The target is a SiaC family regulatory phosphoprotein domain-containing protein from Bacteroidota, or possibly one domain of it: MESILIEATHSTPAINFNMDGRLMIEGRSLPEDVNKFYKPLIEWIVKLAAESVKMDINLEYLNSASSKKLLELLRIMDANSRIKSLIVNWHYEEGDDDSLEMGQIFEEVLNRAIFHYHEYAEAA

The starting design is a 69-residue minibinder: NDDDEMRKLLKAIEKYSEEAVESMREFIESGGGDDDEDLRKIIRLLRKIFFAILLYLLFVDDEEEEAQQ

Predicted starting complex, target first:
């Protein structure tokens, strides 16, 4: 099982999923086929064996179908008893209430994941 | 399994709804004046309820499609 590295496009986020539990998703998520984009990521997460996971999430746009898939990814890790520490670093732009509030919904739905919220300045 | 996400989303909707009603009650008791912070809190809770319902319905749709296959 290898790490996943996907470059961002205008409509799909960059992915850097490391076998040691360092995970990153960054950019915009509005793929035309949400299932096709996220299926290999979900399958990879199911097999992740790291005991400590830290996921950095920085999505300047996240459509409803992508939100569902991201929640599924997080729920799989949250439910995996082999993962002893699950930390979610939720990055959001100042004034982006939609992003912040989605992160808070995810935190409410998950059982034990620890969320840290990181606000960054508006783009000029 | 989608059932667990749906159950957790329903509980979140219930929690946010209870908080929204309490915040509305407090707003009315304070006279409903120029307390913008209370209104912003109520609006944030309503937005969270809306987003949680949308996610819930997406999980319902997937579960129905899977049952037909």
């Amino acid at each position: 099982m290898e790490s996943i590295l996907i470059e961002a496009t205008h409509s799909t986020p960059a992915i850097n999923f490391n076998m040691d539990g360092r995970l990153m998703i960054e950019g915009r998520s509005l793929p035309e086929d949400v299932n096709k984009f996220y299926k290999p990521l979900i399958e990879w997460i199911v097999k992740l064996a790291a005991e400590s996971v830290k996921m950095d999430i920085n999505l300047e746009y996240l459509n409803s179908a992508s939100s569902k898939k991201l929640l599924e990814l997080l729920r799989i890790m949250d439910a995996n008893s082999r993962i002893k520490s699950l930390i979610v670093n939720w990055h959001y732009e100042e004034g982006d209430d939609d992003s912040l509030e989605m992160g808070q919904i995810f935190e409410e739905v998950l059982n034990r994941a620890i969320f840290h919220y990181h606000e960054y300045a508006e783009a000029a | 399994n989608d059932d667990d996400e749906m159950r957790k989303l329903l509980k979140a909707i219930e929690k946010y709804s209870e908080e929204a009603v309490e915040s509305m009650r407090e707003f009315i008791e304070s006279g409903g004046g120029d307390d913008d912070e209370d209104l912003r809190k109520i609006i944030r809770l309503l937005r969270k309820i809306f987003f949680a319902i949308l996610l819930y319905l997406l999980f319902v749709d997937d579960e129905e499609e899977e049952a037909q296959q």

The site is mostly helical. One stretch of the target presents Ser64, Ser67, Lys68, Leu71, Glu72 and Arg75. Another runs from the acidic Asp97, Asp98 and Glu101, through the hydrophobic Met102 and Ile105, to Glu108 and Val109. The binder lays two helices across this surface. Every structure and binding effect described here is computed, and none has been measured. Each round makes one mutation in the running best, which at first is the starting design.

Round 1 tries L9R in the binder's first helix, where Leu9 rests against the target's Val109. Predicted affinity decreases sharply, and the variant cannot be placed on the target with confidence. A likely reason is that this spot suits a compact hydrophobic side chain, whereas arginine is long and carries a charge that is costly to take out of water.

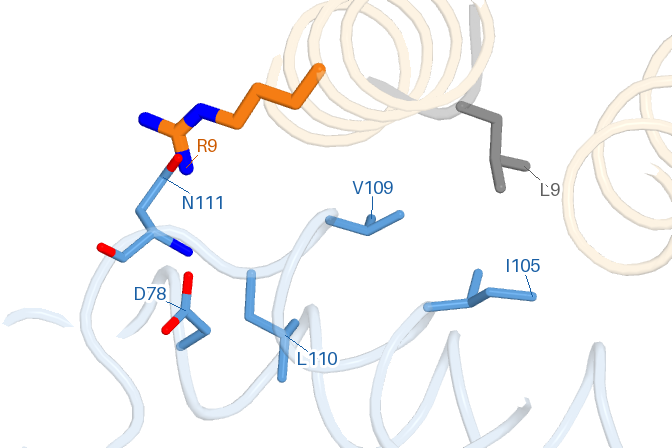
L9R laid onto the earlier pose, with the old side chain gray, the new one orange and target residues, including Ile105, Val109 and Leu110, blue. Here and below, any dashes link polar atoms that lie close in one sampled model; the text counts only contacts that most of the models share.

Round 2 makes L55R in the second helix, replacing a leucine that lies against the target's Ser67 and Lys68. The variant is a far poorer predicted binder, with no dependable model of the complex. Arginine probably spoils a close fit, and it would also bring a positive charge up to the target's lysine.

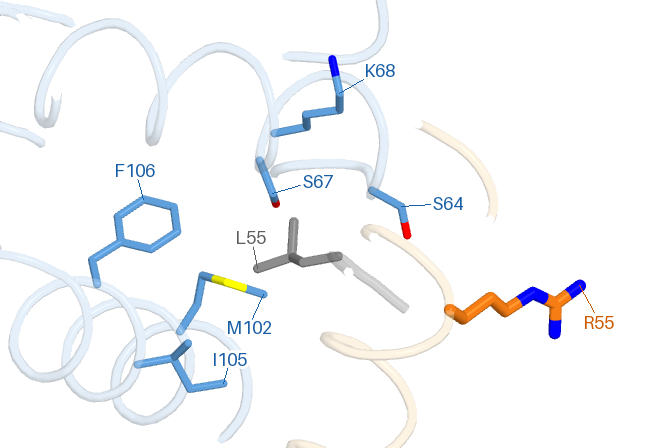
L55R laid onto the earlier pose, near the target's Ser67, Lys68, Met102 and Phe106.

In round 3, R47K alters a second-helix arginine that forms salt bridges with the target's Asp98 and Glu101. The mutation is predicted to be tolerated, without a gain, so Arg47 stays. Lysine makes the same bridges, which suggests that either positive group can serve this acidic patch.

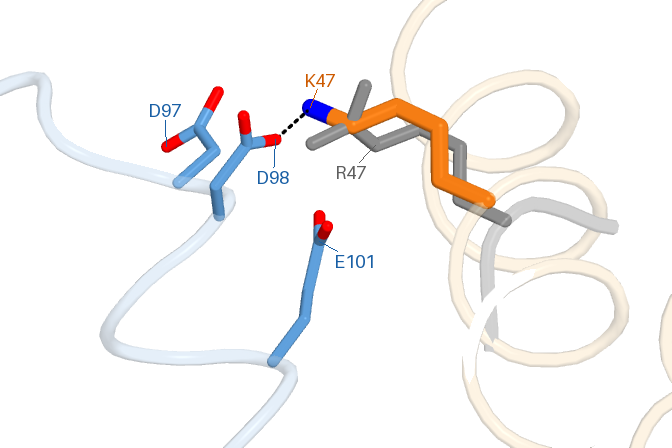
R47K beside the target's Asp97, Asp98 and Glu101.

Round 4 tests D62L, farther along the second helix. The binder's Asp62 forms a salt bridge with the target's Lys68 but also sits near the like charge of its Glu72. This variant is expected to be a much weaker binder, and its position on the target becomes uncertain. Leucine removes the repulsion but offers the lysine no polar partner, which is plausibly the greater cost.

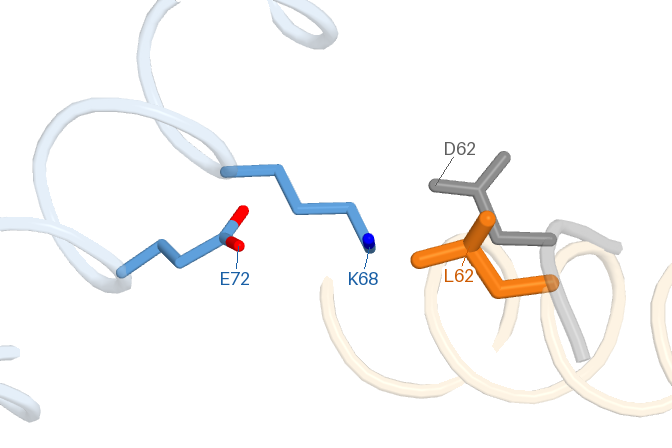
D62L with the target's Lys68 and Glu72.

Round 5 introduces L54I at a second-helix position that only grazes the target's Ser64. Predicted affinity increases, and the variant becomes the running best. Ile54 makes the same marginal contact, so the contacts do not explain the gain. Isoleucine branches closer to the backbone and might adjust the binder's own packing, but that is conjecture.

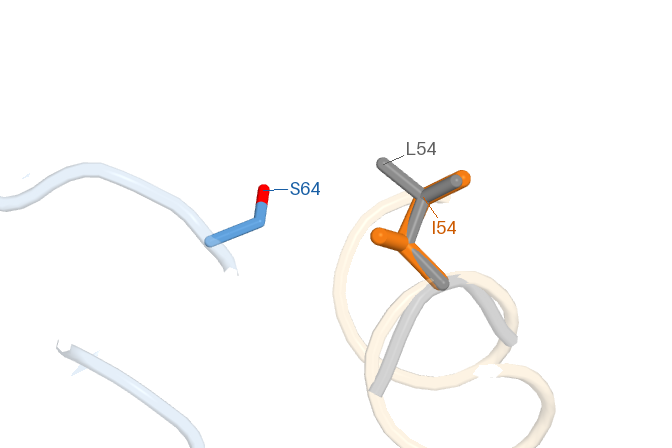
L54I next to the target's Ser64.

With Ile54 carried forward, round 6 makes K48N. The binder's Lys48, in the second helix, lies along the target's Glu101, Gln104 and Ile105 and hydrogen bonds to the glutamine. The mutation is predicted to be very damaging, and no reliable bound arrangement emerges. Asparagine can also hydrogen bond, but it is probably too short to replace both lysine's charged tip and the hydrocarbon stem that covers the surface.

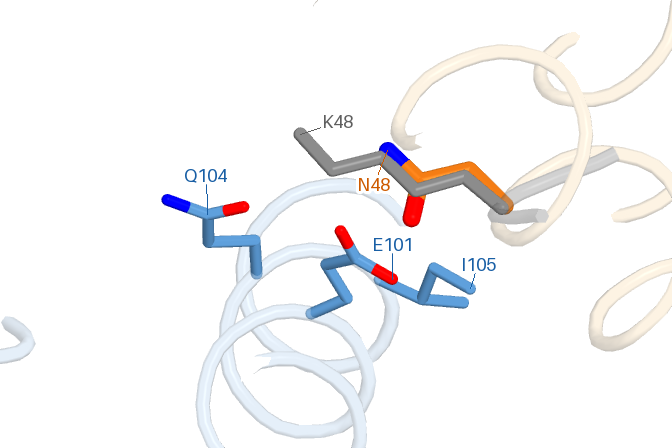
K48N facing the target's Glu101, Gln104 and Ile105.

Round 7 returns to the first helix with A12K. In the running best, Ala12 just brushes the target's Glu108. The result is a much poorer predicted binder that cannot be docked convincingly. A nearby glutamate does not guarantee a salt bridge. One possibility is that the added charge sits badly between the binder's own Lys8 and Lys15, on the same helical face.

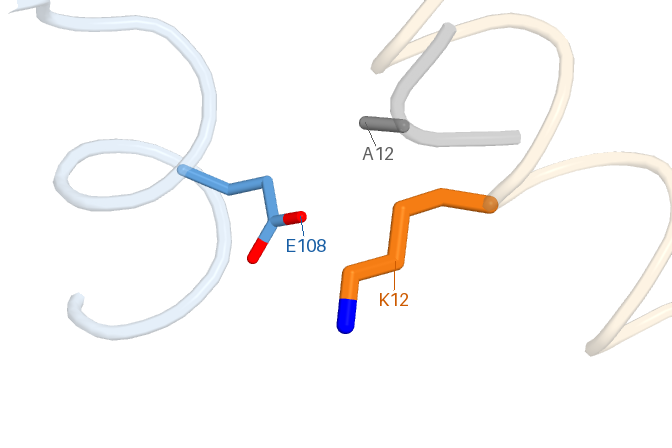
A12K near the target's Glu108.

Round 8 tries Y16W, one turn along, where the tyrosine leans on the target's Ile105. Predicted affinity is essentially unchanged, and Tyr16 is retained. Tryptophan touches both Ile105 and Glu108 of the target, so there appears to be room for a larger ring but little reward for it.

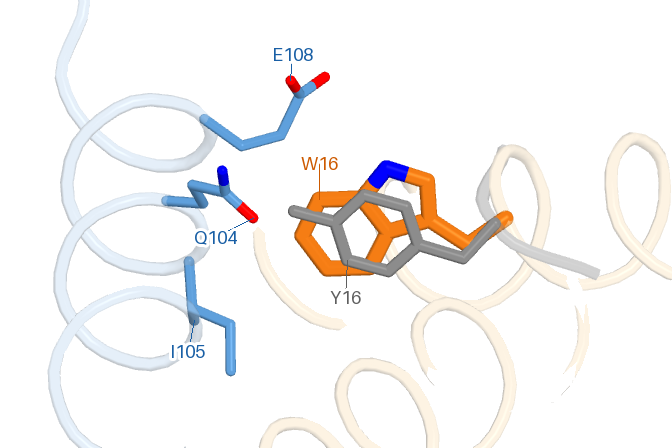
Y16W with the target's Gln104, Ile105 and Glu108.

In round 9, R44S shortens a second-helix side chain that rests on the target's Glu101. The mutation is predicted to be advantageous and joins Ile54 in the running best. Ser44 hydrogen bonds to that glutamate. Its neighbours adjust too: the binder's Arg47 gains contact with the target's Asp97 and loses its bridge to Asp98, while the binder's Lys48 stops packing against the target's Gln104. A short, well-placed hydroxyl may serve better than a flexible arginine that formed no salt bridge, although the rearrangement could also contribute.

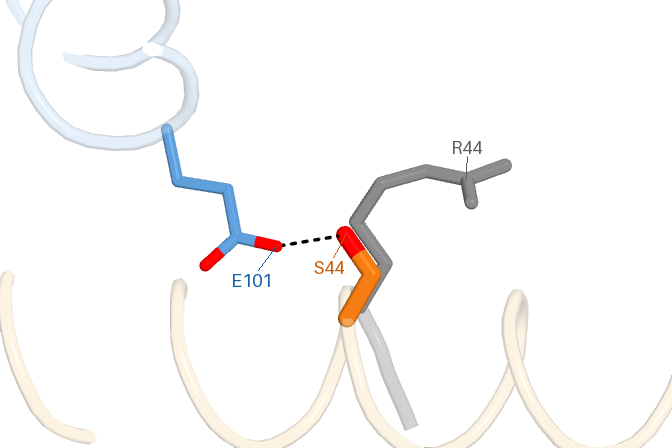
R44S beside the target's Glu101.

Round 10 makes L9F, exchanging the binder leucine that contacts the target's Val109 for an aromatic residue. The variant is expected to be a far weaker binder. Phe9 keeps that contact and reaches the target's Leu71, but the binder's Asp4 loses its salt bridge to the target's Arg75, and the binder's Arg47 shifts from Asp97 back to Asp98. The ring may push the start of the first helix out of place, implying that shape matters here as well as hydrophobicity.

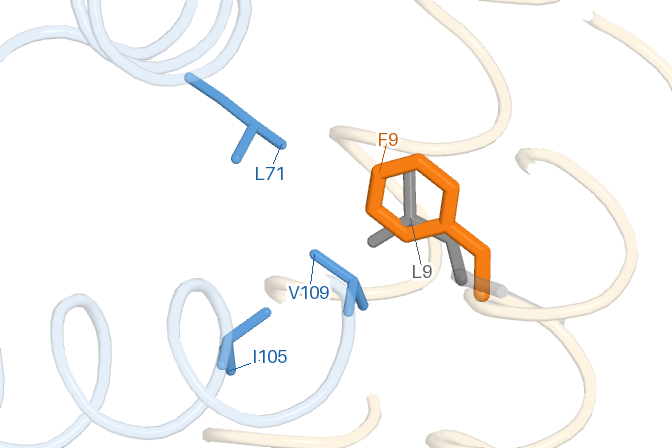
L9F among the target's Leu71, Ile105 and Val109.

Round 11 applies the same exchange in the second helix with L55F, where the leucine meets the target's Ser67 and Lys68. Predicted affinity decreases steeply. On the target, Phe55 keeps Ser67, leaves Lys68 and picks up Met102, Ile105 and Phe106. Meanwhile the binder's Asp4 and Lys15 lose their packing against the target's Arg75 and Glu108, respectively, and the Asp4 salt bridge breaks. The extra bulk seems to buy local hydrophobic contact at the price of unseating the other helix.

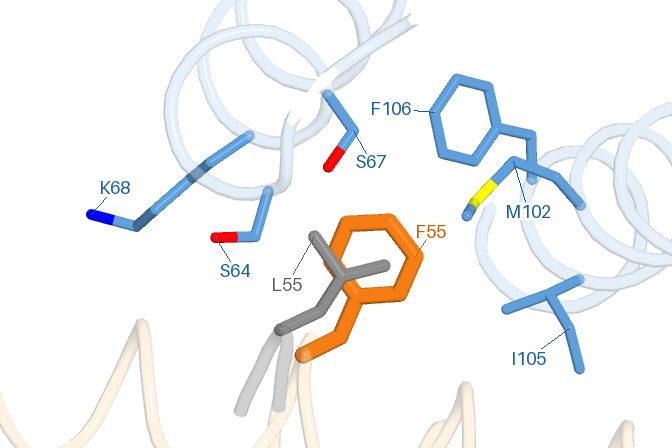
L55F with the target's Ser67, Lys68, Met102, Ile105 and Phe106.

Round 12 tests A67E near the binder's C-terminus, where the alanine has no persistent contact with the target. The variant is an equally good predicted binder and is not carried forward. The glutamate finds no lasting partner either, presumably because it lies outside the interface.

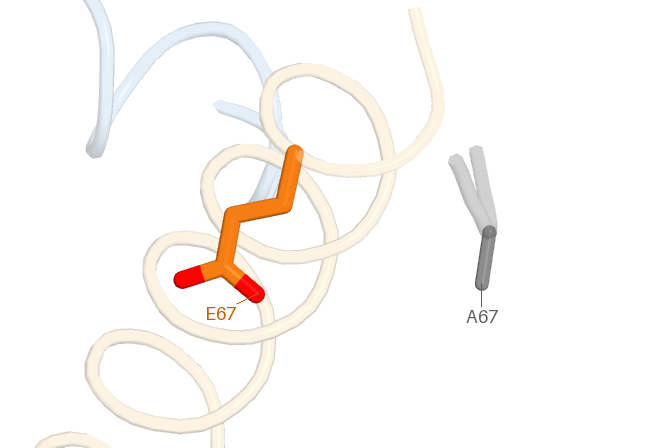
A67E, with the earlier binder laid onto the new pose and no target residue close enough to draw.

In round 13, F59G removes a second-helix ring that lies across the target's Lys68, Leu71 and Glu72. The mutation is predicted to be damaging. Gly59 scarcely reaches Lys68, and the binder's N-terminus rearranges: its Asn1 backbone and Asp2 engage the target's Arg75 in place of Asp4, while its Glu5 bridges to the target's Lys68. These polar contacts apparently cannot repay the lost packing, and glycine may also loosen the helix.

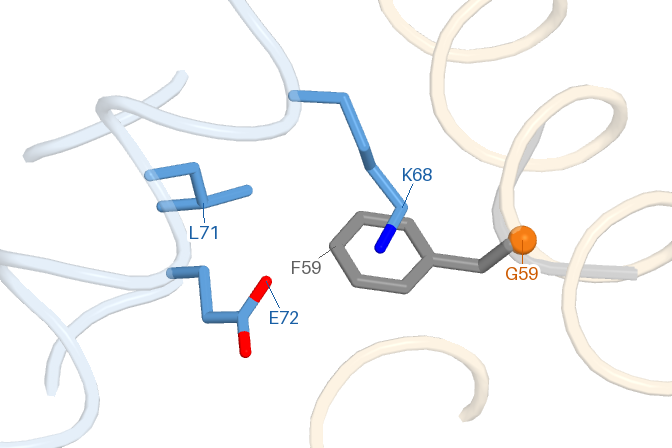
F59G opposite the target's Lys68, Leu71 and Glu72.

Round 14 makes F51K, replacing a second-helix ring that lies across the target's Asp98, Glu101, Met102 and Ile105. The variant is a better predicted binder and takes over as the running best. Lys51 touches the same residues and adds salt bridges to Asp98 and Glu101, although the binder's Arg47 stops packing against the target's Asp97. Lysine probably suits this boundary between two kinds of surface, with its stem against the hydrophobic residues and its tip at the acids.

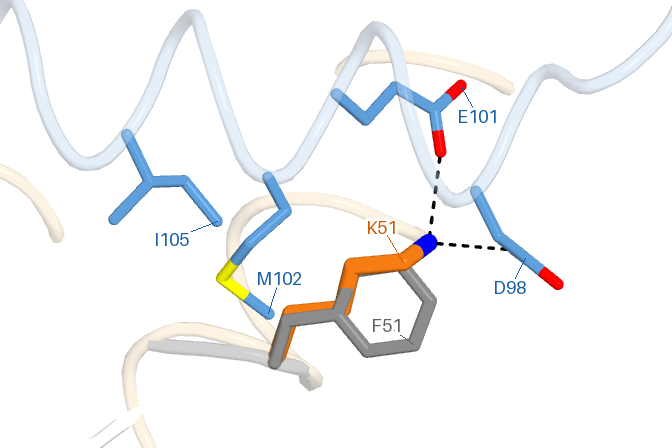
F51K among the target's Asp98, Glu101, Met102 and Ile105.

Round 15 tries A12L on the design that now carries Ser44, Lys51 and Ile54. Here the binder's Ala12 sits against the target's Glu108. Predicted affinity holds steady, and alanine stays. Leu12 adds contact with the target's Ile105, while the binder's Lys15 loses its packing on Glu108, perhaps an even trade. Since leucine fits, the earlier result with lysine more likely reflects charge or length than a strict need for a small residue.

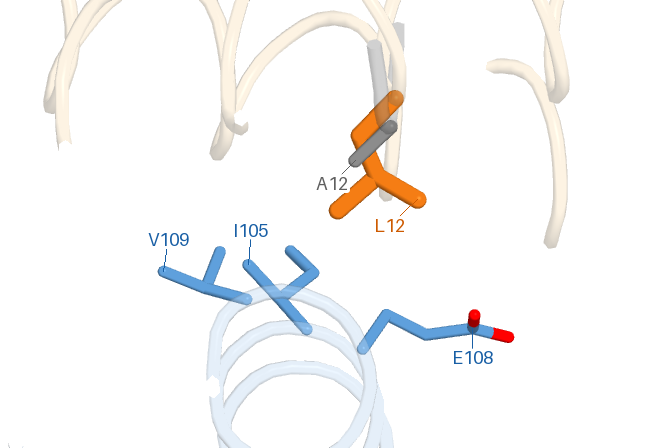
A12L near the target's Ile105, Glu108 and Val109.

In round 16, L58M changes a second-helix leucine that touches the target's Ser64 and Lys68. The mutation is predicted to be neutral, leaving the running best as it is. Met58 keeps both contacts and extends to the target's Ala65, so these similarly sized hydrophobic side chains seem interchangeable here.

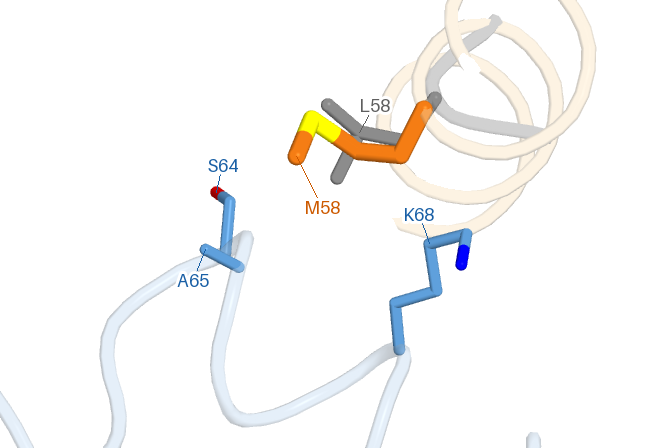
L58M with the target's Ser64, Ala65 and Lys68.

Round 17 makes D62Q at the binder aspartate that pairs with the target's Lys68 and lies close to its Glu72. The variant is expected to bind about as well, and Asp62 remains. Gln62 lies against the lysine and hydrogen bonds to it, giving up the salt bridge but also shedding the repulsion. Taken with D62L, this suggests that the position needs a polar partner for the lysine, though not necessarily a charged one.

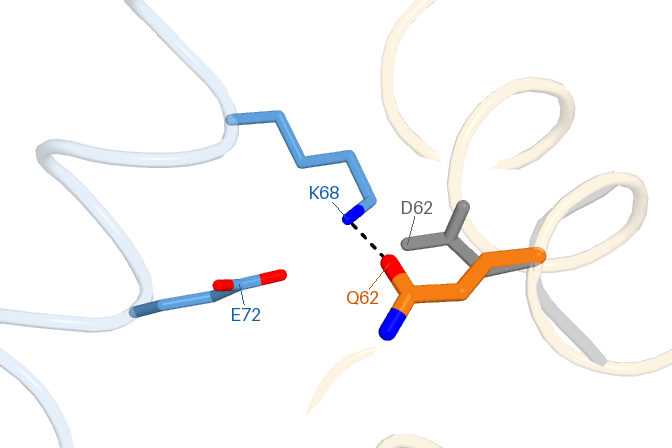
D62Q beside the target's Lys68 and Glu72.

Round 18 tests L9E, putting an acid where the binder's leucine meets the target's Val109. Predicted affinity decreases greatly, and no trustworthy complex is obtained. With a positive, a negative and an aromatic replacement all faring badly, the simplest reading is that this spot calls for both the nonpolar character and the shape of leucine.

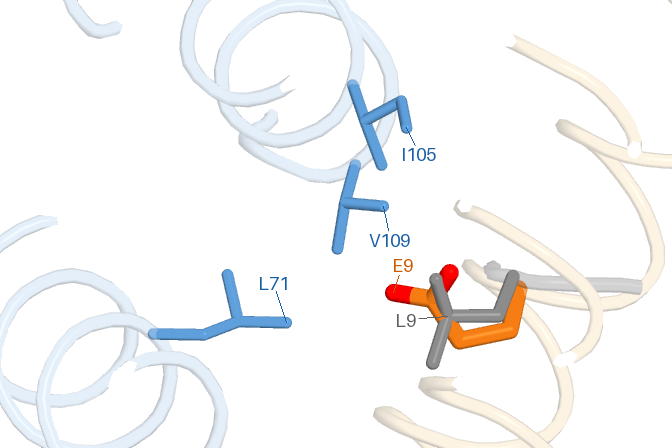
L9E laid onto the earlier pose, near the target's Leu71, Ile105 and Val109.

The overall best design carries L54I, R44S and F51K, has a confidently modelled interface, and is a far better predicted binder than the start: NDDDEMRKLLKAIEKYSEEAVESMREFIESGGGDDDEDLRKIISLLRKIFKAIILYLLFVDDEEEEAQQ

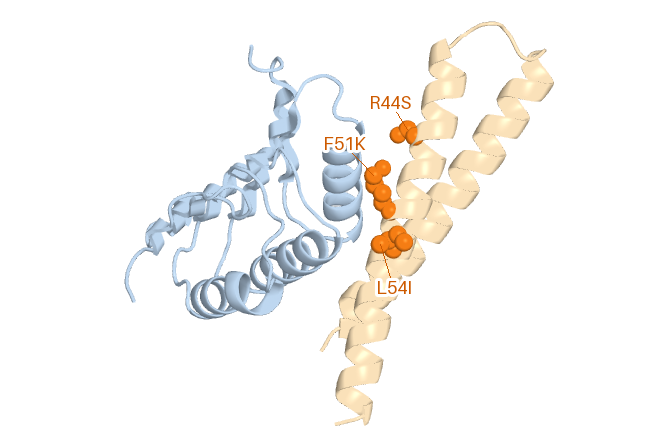
The whole final complex, with the target pale blue, the binder pale orange and the side chains that differ from the start as orange spheres.

Against this target, the predictions favor a closely fitted hydrophobic centre. The binder's Leu9 meets the target's Val109, its Leu55 meets Ser67, Lys68 and Met102, and its Phe59 covers Lys68, Leu71 and Glu72. At the target's acidic patch of Asp97, Asp98 and Glu101, they favor a positive residue at binder position 47, long lysines at 48 and 51 that also lie against the target's Ile105, and a small hydrogen-bonding serine at 44. Binder position 62 is best given a polar partner for the target's Lys68, and isoleucine is preferred to leucine at 54 for reasons the contacts leave open.

There is predicted latitude for leucine at binder position 12, tryptophan at 16, methionine at 58 and glutamate at 67. The changes the predictions warn against are charge or aromatic bulk at 9 and 55, lysine at 12, shortening 48 to asparagine, stripping 59 to glycine, and a nonpolar leucine at 62.